The target was the STAS domain-containing protein from Cyanophyceae, possibly one domain of a longer protein.

Target sequence, numbered from its first residue: MTPSYIFEPTSGILSTNDAPDLLYWVSSSLDSGANFLLVDLAQITRIDSSGLGTLMIACNRVRRAGGTLALCSLNSQTQMQIERAGLLEKFDIYTDRREFESFISGDDDLNRYAF

Starting nanobody, numbered straight along the chain rather than by an antibody scheme: QVQLQESGGGLVQAGGSLRLSCAASGTVASYVISGWYRQAPGKEREFVAAITRLGITRYADSVKGRFTISRDNAKNTVYLQMNSLKPEDTAVYYCAVHGLLPGTGRFENYWGQGTQVTVSS

This is the structural model for those sequences.
């Protein structure tokens, strides 16, 4: 089961269709006290302009609550789409969820992670 | 290709302070995580501190409260302020960068050549 601080959309194309589930997950996670949230894009091959807008709304809500919203598992297309929108700088970006979890919680993985 | 240039190492007496700098140059889409590692003679390289682009920091237990990592994103430079230095902090300190490559979704790890820090009693 996916940890509550991770959201992994399965839509293939991230768009405004993901907004109800994504924004509900953000609100629920913040209500339970989570500060470091991750969207795992492993199943996403493309992000349209409405999907970028949805990510920014989520990012702003988390930031207002004093947290950060991170992304992981970018591919060349999703990276290009985020970069073209000028949004790359708005997120901490990790290779995958393991790297995120290691950085947020653990010392041992950080000793091996910079190889 | 990314190049990392460390500076700020040297000899200092116990209780003293040093500030290490690591300037990065080259082509990446983002310098995502930057950090400092150290290696004492006869020991394995160990983690010291790391910082994300948005400023989330992590420290090894042995340096918490004494060392502070920071970054200047405009200069692509990462700093390690080392206070209350002890002889056991003596090591070669390496800067490391986890960078997102342009247009690929891929990351690369880059290392500096190291700078010697020696803490005498």
């Amino acid at each position: 089961m996916t940890p509550s601080y991770i959201f992994e959309p399965t839509s293939g194309i991230l768009s405004t269709n993901d907004a109800p589930d994504l924004l509900y997950w953000v609100s629920s996670s913040l209500d339970s006290g989570a500060n470091f949230l991750l969207v795992d894009l492993a199943q996403i091959t493309r992000i349209d302009s409405s999907g970028l807008g949805t990510l920014m709304i989520a990012c702003n809500r988390v930031r207002r609550a004093g947290g950060t919203l991170a992304l992981c598992s970018l591919n060349s297309q999703t990276q290009m789409q985020i970069e073209r929108a000028g949004l790359l700088e708005k997120f901490d970006i990790y290779t995958d969820r393991r790297e995120f979890e290691s950085f947020i919680s653990g010392d041992d993985d950080l000793n091996r992670y910079a190889f | 290709q990314v190049q990392l240039q460390e500076s700020g190492g040297g000899l200092v007496q116990a209780g003293g302070s040093l500030r290490l700098s690591c300037a990065a140059s080259g082509t990446v889409a983002s310098y995502v995580i930057s950090g400092w590692y150290r290696q004492a003679p006869g020991k394995e390289r160990e983690f010291v501190a790391a910082i994300t682009r948005l400023g989330i920091t992590r420290y090894a237990d042995s340096v918490k409260g004494r060392f502070t990592i920071s970054r200047d994103n405009a200069k692509n430079t990462v700093y390690l302020q080392m206070n209350s230095l002890k002889p056991e902090d003596t090591a070669v300190y390496y800067c490391a960068v986890h960078g997102l490559l342009p247009g690929t979704g891929r990351f690369e790890n880059y290392w500096g050549q190291g700078t010697q820090v020696t803490v005498s009693s």

Nothing described here was made or tested in a laboratory: the structures are computed, and every effect on binding is a prediction.

The first step combined two swaps, A to L at position 29 and G to K at position 105, and set them against the starting design, which served as the first baseline. The variant was predicted to be a severely compromised binder, so the starting design stayed in place. In the baseline, the binder's A29, in CDR1, sat near the target's Q79, E83 and L88 without holding any of them firmly. G105, in CDR3, made a hydrogen bond to Q79 through its own backbone. The model could not place the variant reliably, so there were no new contacts to compare. One plausible reason is that a long side chain, where glycine has none, crowded the surface around Q79.

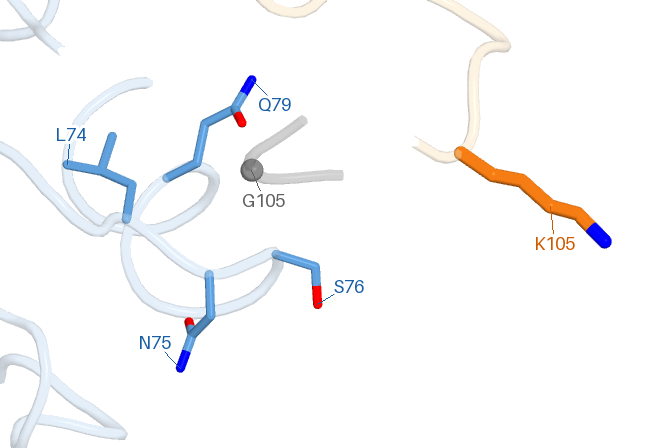
G to K at position 105, laid onto the earlier design's pose, with the old side chain in gray, the new one in orange and the target's L74, N75, S76 and Q79 in blue. Dashes in these pictures mark polar contacts in a single prediction; the discussion ignores those that don't recur across predictions.

Next came R to L at position 53 together with L to Q at position 54, neighbors in CDR2. Verdict: an improved binder, as predicted, and the pair became the new baseline. The binder's R53 had formed a salt bridge with the target's E89; L53 gave that up but still lay against E89, and its backbone gained a hydrogen bond to D92. L54 had rested on F91 and D92. Q54 lost the contact with F91, kept its backbone hydrogen bond to D92, and used its side chain to reach the backbone of E89. The polar glutamine probably suited this stretch by adding that hydrogen bond, though the step did not separate the two swaps.

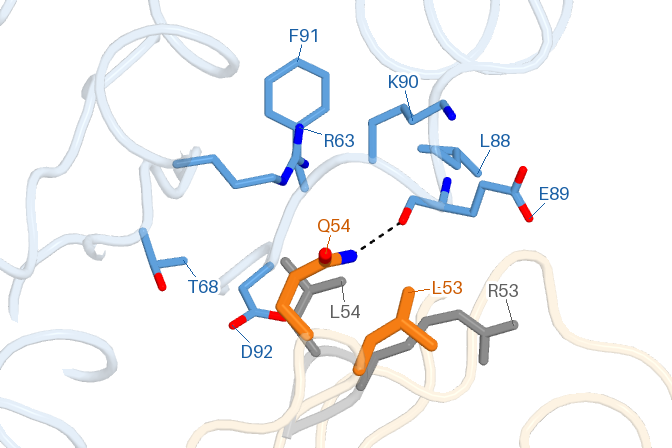
R to L at position 53 and L to Q at position 54, near the target's R63, T68, L88, E89, K90, F91 and D92.

Two CDR3 swaps followed, H to N at position 98 and T to L at position 104. Per the model, binding moved downward relative to the baseline, which was kept. The binder's H98 had hydrogen-bonded to the target's E99 and lain against both E99 and F115; N98 kept only F115. Position 104 stayed at the edge of the interface near S76 and Q79, with N75 no longer in reach. Elsewhere, Q54 gained contact with T68. The smaller asparagine's loss of E99 is a likely contributor to the decline, although the swap at 104 may have mattered too.

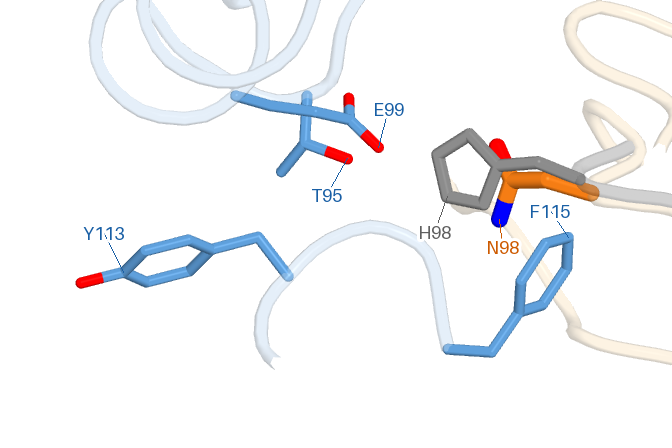
H to N at position 98, with the target's T95, E99, Y113 and F115.

The next step changed CDR3 at two points, L to D at position 100 and N to R at position 109. This variant was predicted to behave as a badly compromised binder, and the baseline carried on unchanged. The binder's L100 had nestled against the target's Q79 and L88, while N109 had touched F115. No reliable placement came out for the variant, so its contacts cannot be read. Putting a negative charge where leucine had met the greasy L88 is a likely cost, but the new arginine may have shared the blame.

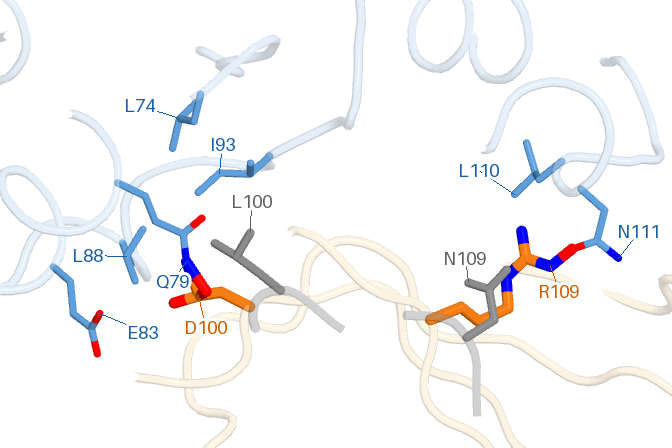
L to D at position 100 and N to R at position 109, with the target's L74, Q79, E83, L88, I93, L110 and N111.

Then L went back to R at position 53, alongside T to P at position 104. Verdict: an impaired binder by a wide margin in the prediction; the baseline held. The binder's R53 recovered its salt bridge with the target's E89 and even kept the backbone hydrogen bond to D92. P104 still only skirted S76 and Q79. Away from the swaps, I33 lost Y94 and H98 lost its packing against E99, while L100 gained I93. These contacts do not account for so large a drop, and the step cannot say which swap caused it. It does show that a regained salt bridge did not guarantee a better prediction.

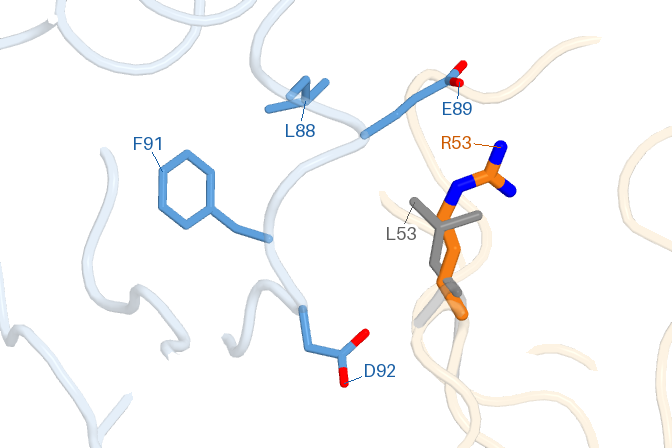
L to R at position 53, with the target's L88, E89, F91 and D92.

I to M at position 56, in CDR2, was paired with F to Y at position 107, in CDR3. Predicted binding moved downward, and the baseline was retained. The binder's I56 had sat among the target's F36, T68, F103 and I104; M56 kept all but I104. Y107 held on to I93, Y94 and T95 and added a side-chain hydrogen bond to the backbone of Y94. Meanwhile A50 lost F103 and H98 lost its packing against E99. The longer, more flexible methionine may have suited the greasy site at 56 less well, but the tyrosine was not tested alone.

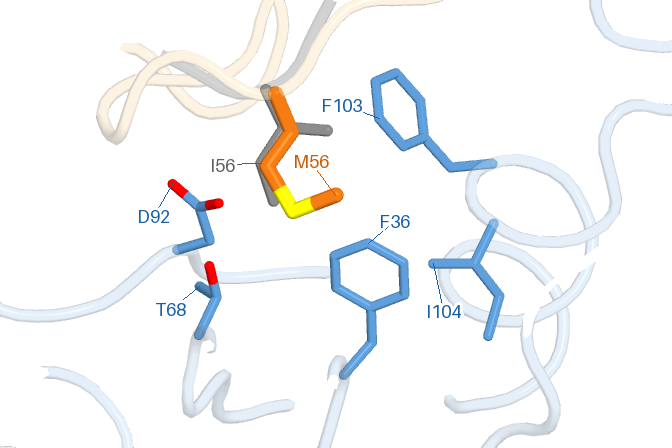
I to M at position 56, with the target's F36, T68, D92, F103 and I104.

The same CDR2 position changed again, I to V at position 56, this time with S to M at position 34 in CDR1. The variant was predicted to be an improved binder and became the new baseline. Neither the binder's S34 nor M34 had a steady contact with the target. V56 stayed against the target's F36, T68 and F103 but no longer touched I104. With one contact fewer and none gained, the interface does not explain the improvement. The effect may have come from within the nanobody, and the two swaps remain unseparated.

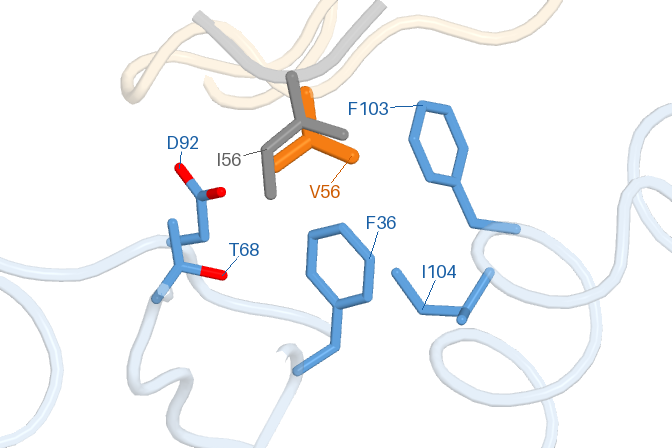
I to V at position 56, with the target's F36, T68, D92, F103 and I104.

Two methionines entered CDR1 next, S to M at position 30 and G to M at position 35. Verdict: a binder predicted to be about equivalent, so the baseline was not replaced. The binder's S30 had only grazed the target's L88, whereas M30 lay against L88 and E89. M35 reached Y113, where G35 had merely brushed F115, and Q54 picked up F91. The added contact surface brought no predicted gain, perhaps because flexible methionines pay a price for being held in place.

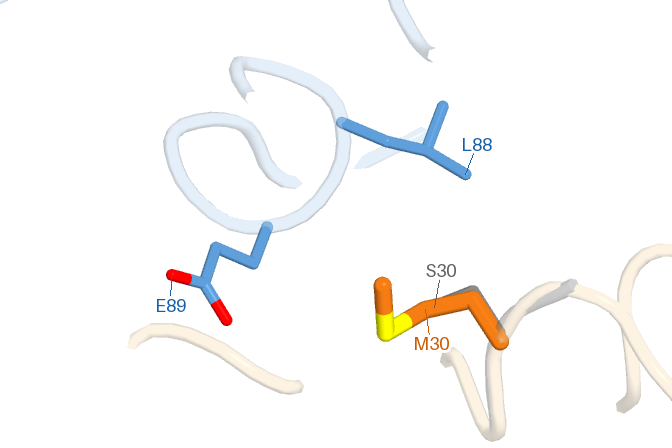
S to M at position 30, with the target's L88 and E89.

The next pair sat in CDR3: L to R at position 101 and G to L at position 105. Per the model, binding moved sharply downward, and the baseline stood. The binder's L101 and G105 had each given a backbone hydrogen bond to the target's Q79. Both bonds disappeared: R101 only hovered near Q79, and L105 lay against N75 instead. H98 gained contact with A114. Losing two hydrogen bonds at one target residue is a reasonable explanation for the drop, whichever swap did more to disturb them.

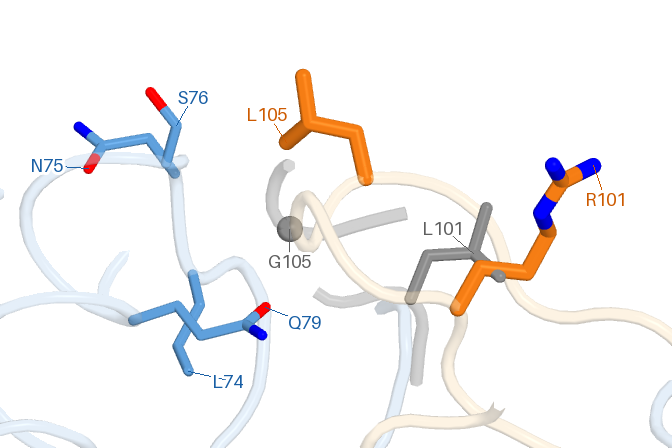
L to R at position 101 and G to L at position 105, with the target's L74, N75, S76 and Q79.

In CDR2, T to V at position 52 was combined with Q to A at position 54. This variant was predicted to be a much poorer binder, and the baseline remained. The binder's T52 had hydrogen-bonded to the target's D92 while resting on D92 and F103; V52 kept the packing but not the bond. A54 retained its backbone hydrogen bond to D92, yet lost the glutamine's side-chain bond to the backbone of E89 and its packing against D92. Valine and alanine side chains cannot form hydrogen bonds, which probably explains much of the decline, though not how it divides between them.

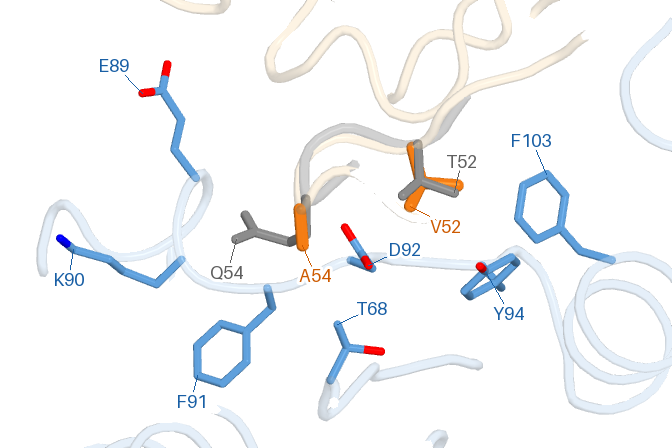
T to V at position 52 and Q to A at position 54, with the target's T68, E89, K90, F91, D92, Y94 and F103.

I to L at position 51, in CDR2, was tried with R to G at position 106, in CDR3. Verdict: a roughly equivalent binder in the prediction, and the baseline was kept. The binder's I51 had no steady target contact, and L51 came only marginally close to F103. Both R106 and G106 stayed on the fringe near Q79. Y37 gained a side-chain hydrogen bond to the backbone of Y113, with no visible benefit. Since neither position did much at the interface, a small effect was unsurprising.

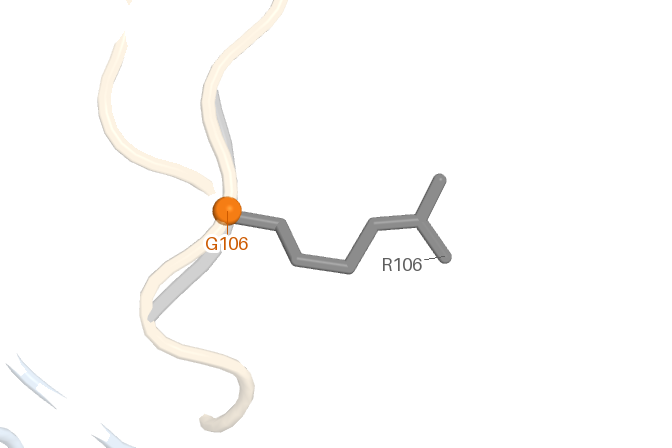
R to G at position 106, where no target residue lies close enough to be drawn.

V to M at position 56 came next, together with G to S at position 103 in CDR3. Predicted binding moved downward, leaving the baseline in place. The binder's M56 kept the target's F36 and F103, lost T68 and gained I104. S103, like G103, only skirted S76, Q79 and E83, and Y37 gained a hydrogen bond to the backbone of Y113. Methionine at 56 had now accompanied a decline with two different partners, which suggests that its length and flexibility suit this site poorly, without proving it.

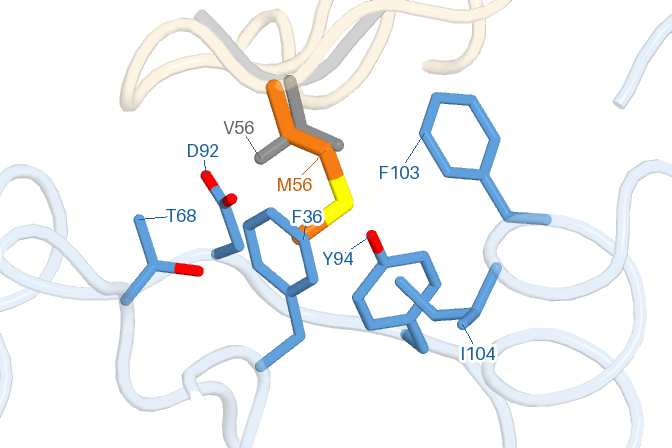
V to M at position 56, with the target's F36, T68, D92, Y94, F103 and I104.

The following step joined G to S at position 35 with A to H at position 96. The variant was predicted to behave as a binder about equal to the baseline, which therefore stayed. The binder's A96 had rested on the target's F115, and G35 had brushed the same residue; H96 and S35 had no steady target contact. That both could be lost at so little predicted cost suggests that these particular touches contributed little.

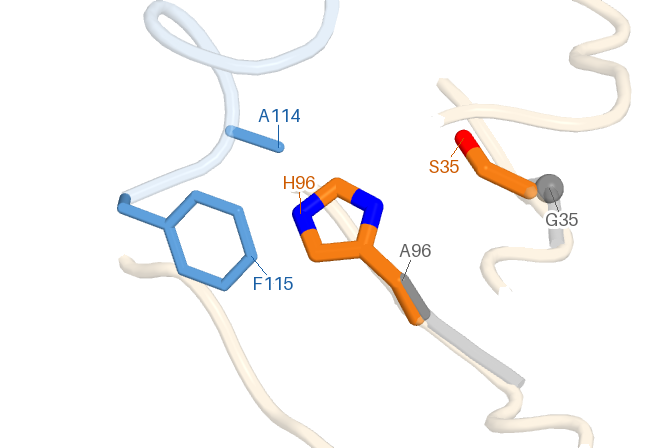
G to S at position 35 and A to H at position 96, with the target's A114 and F115.

F to S at position 107 was then paired with N to I at position 109, both in CDR3. Verdict: an impaired binder, by prediction, and no change of baseline. The binder's F107 had covered the target's I93, Y94 and T95; S107 only grazed T95. I109 exchanged F115 for A114. Y37 gained a hydrogen bond to the backbone of A114 and A50 gained F115, but H98 lost its packing against E99. Serine is probably too small to cover the surface that phenylalanine had filled, although the isoleucine may also have contributed.

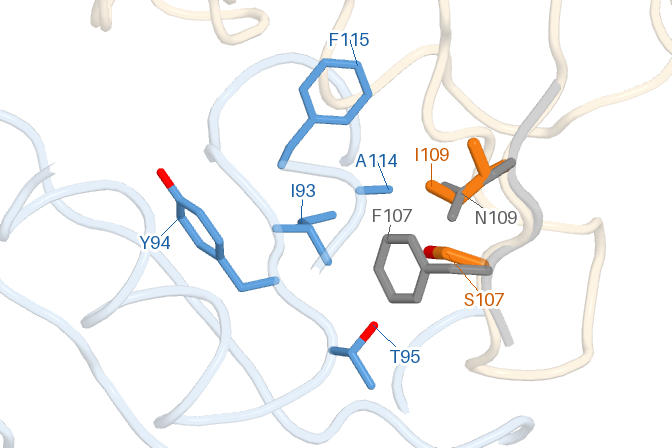
F to S at position 107 and N to I at position 109, with the target's I93, Y94, T95, A114 and F115.

R to D at position 58, in CDR2, was tested with V to I at position 97, in CDR3. Per the model, binding moved far downward, and the baseline was kept. The binder's R58 had hydrogen-bonded to the backbone of the target's F103 and lain against F103 and G106. With the swaps, the nanobody was placed differently: D58 met I57 and formed salt bridges with R61 and R64. I97 lost even the light touch V97 had made on F115. Reversing the charge at 58 plausibly drew the binder toward those arginines and away from its earlier site.

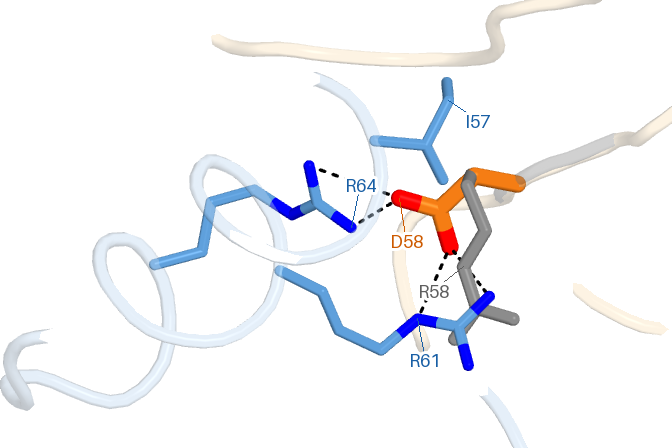
R to D at position 58, with the old binder laid onto the new pose and the target's I57, R61 and R64 shown.

The next two swaps were I to W at position 33, in CDR1, and P to N at position 102, in CDR3. This variant was predicted to be a compromised binder, so the baseline continued. The binder's W33 rested on the target's F103 and F115, just as I33 had. N102, like P102, only came near Q79. The listed contacts do not explain the decline; tryptophan's bulk may have strained a site that isoleucine filled comfortably.

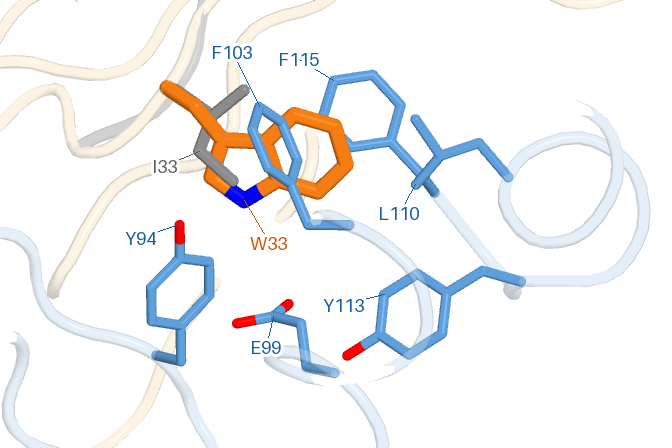
I to W at position 33, with the target's Y94, E99, F103, L110, Y113 and F115.

Position 33 changed again, I to T, along with T to L at position 52. Verdict: an impaired binder in the prediction, and the baseline stayed. The binder's T33 kept the target's F115 but lost F103. L52 gained Y94 beside D92 and F103 but gave up the threonine's hydrogen bond to D92, and H98 lost its packing against E99. A likely reason is that each swap put the wrong polarity in place: less greasy surface at 33 and no hydrogen-bonding side chain at 52.

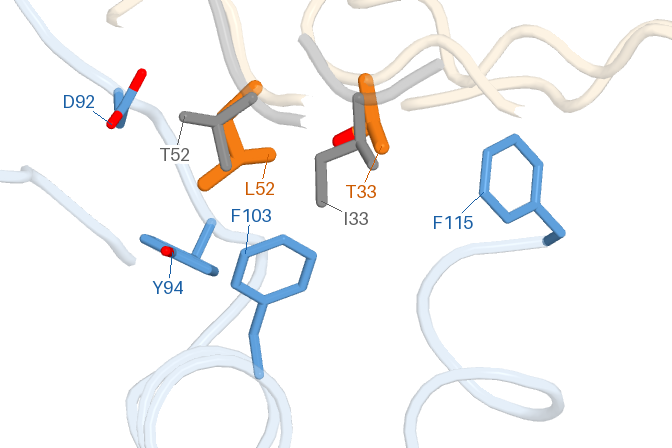
I to T at position 33 and T to L at position 52, with the target's D92, Y94, F103 and F115.

S to L at position 30, in CDR1, was combined with F to H at position 107, in CDR3. Predicted binding moved upward, and this variant became the new baseline. The binder's L30 lay against the target's L88 and E89, which S30 had hardly reached. H107 kept I93, Y94 and T95 and added side-chain hydrogen bonds to T95 and to the backbone of I93. Y37 gained a bond to the backbone of Y113, Q54 gained F91 and L100 gained I93, while V32 lost I93. Histidine can both pack and hydrogen-bond, which may have helped, but leucine 30 arrived in the same step.

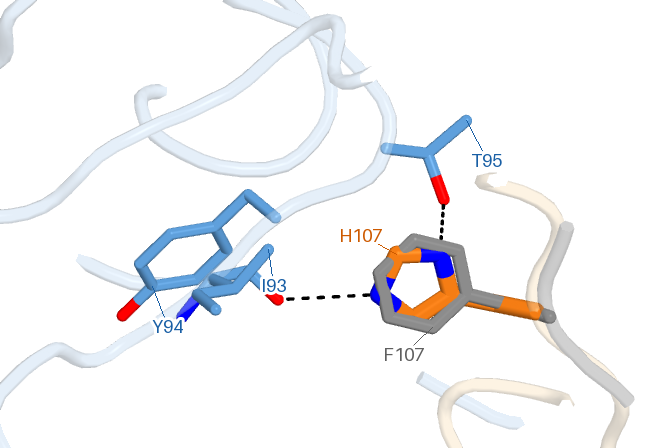
F to H at position 107, with the target's I93, Y94 and T95.

H to L at position 107 was then tried with G to T at position 103. The variant was predicted to be about equivalent to the baseline, which was not replaced. The binder's L107 still covered the target's I93 and Y94, but lost T95 and both of the histidine's hydrogen bonds. T103 stayed on the margin near S76 and Q79. V32 regained I93, L100 lost it, and R58 lost its hydrogen bonds to the backbone of F103 and I104. With so many contacts gone, the near-tie is not explained by the interface; it hints that greasy cover at 107 may count for more than the histidine's hydrogen bonds.

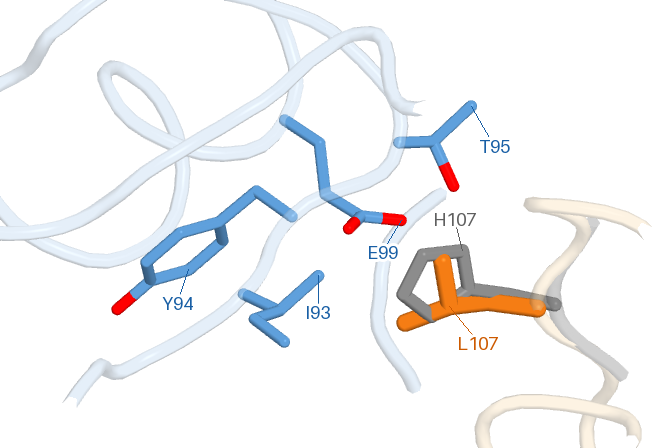
H to L at position 107, with the target's I93, Y94, T95 and E99.

The best design overall was the one with L30 and H107, built on L53, Q54, M34 and V56, and it was predicted to bind far better than the starting nanobody. Its sequence: QVQLQESGGGLVQAGGSLRLSCAASGTVALYVIMGWYRQAPGKEREFVAAITLQGVTRYADSVKGRFTISRDNAKNTVYLQMNSLKPEDTAVYYCAVHGLLPGTGRHENYWGQGTQVTVSS

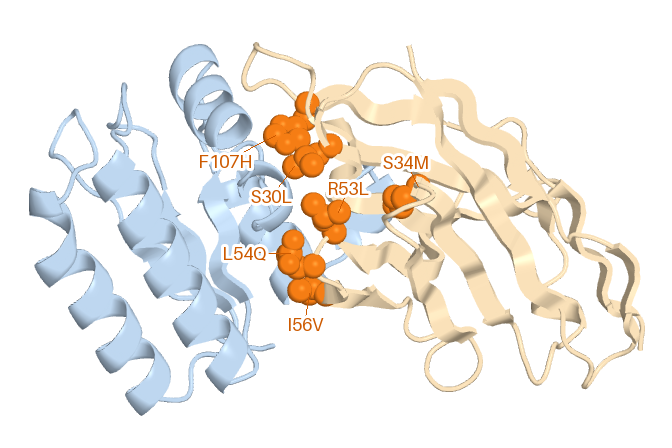
The whole final complex, with the target in pale blue, the binder in pale orange and the side chains that differ from the start as orange spheres.

Overall, the predictions favor a binder that presents a greasy CDR surface with a few well-placed polar groups. In CDR2, position 56 seems to want a compact branched side chain, valine or isoleucine, against the target's F36, T68 and F103; methionine is best avoided. Threonine at 52 and glutamine at 54 supply hydrogen bonds to D92 and the backbone of E89, and replacements without that ability fared worse. At 53, leucine was favored over arginine, though never in isolation. Arginine at 58 should stay, since the aspartate variant was placed elsewhere.

In CDR1, isoleucine at 33 suits F103 and F115 better than threonine or tryptophan appeared to, and leucine at 30 is a reasonable choice beside L88. In CDR3, position 107 needs a side chain large enough to cover I93 and Y94; histidine and leucine scored alike, while serine came with a loss. Histidine at 98 is worth keeping for E99, and leucine at 100 for L88. Glycine at 105 and leucine at 101 are best left alone, because their backbones bond to Q79. Asparagine at 109 is also the safer choice, as neither arginine nor isoleucine came with a gain. Positions 35, 51, 96 and 106 look more forgiving. Most of these swaps were tested in pairs, so each lesson about a single position remains an inference to be checked by changing that residue alone.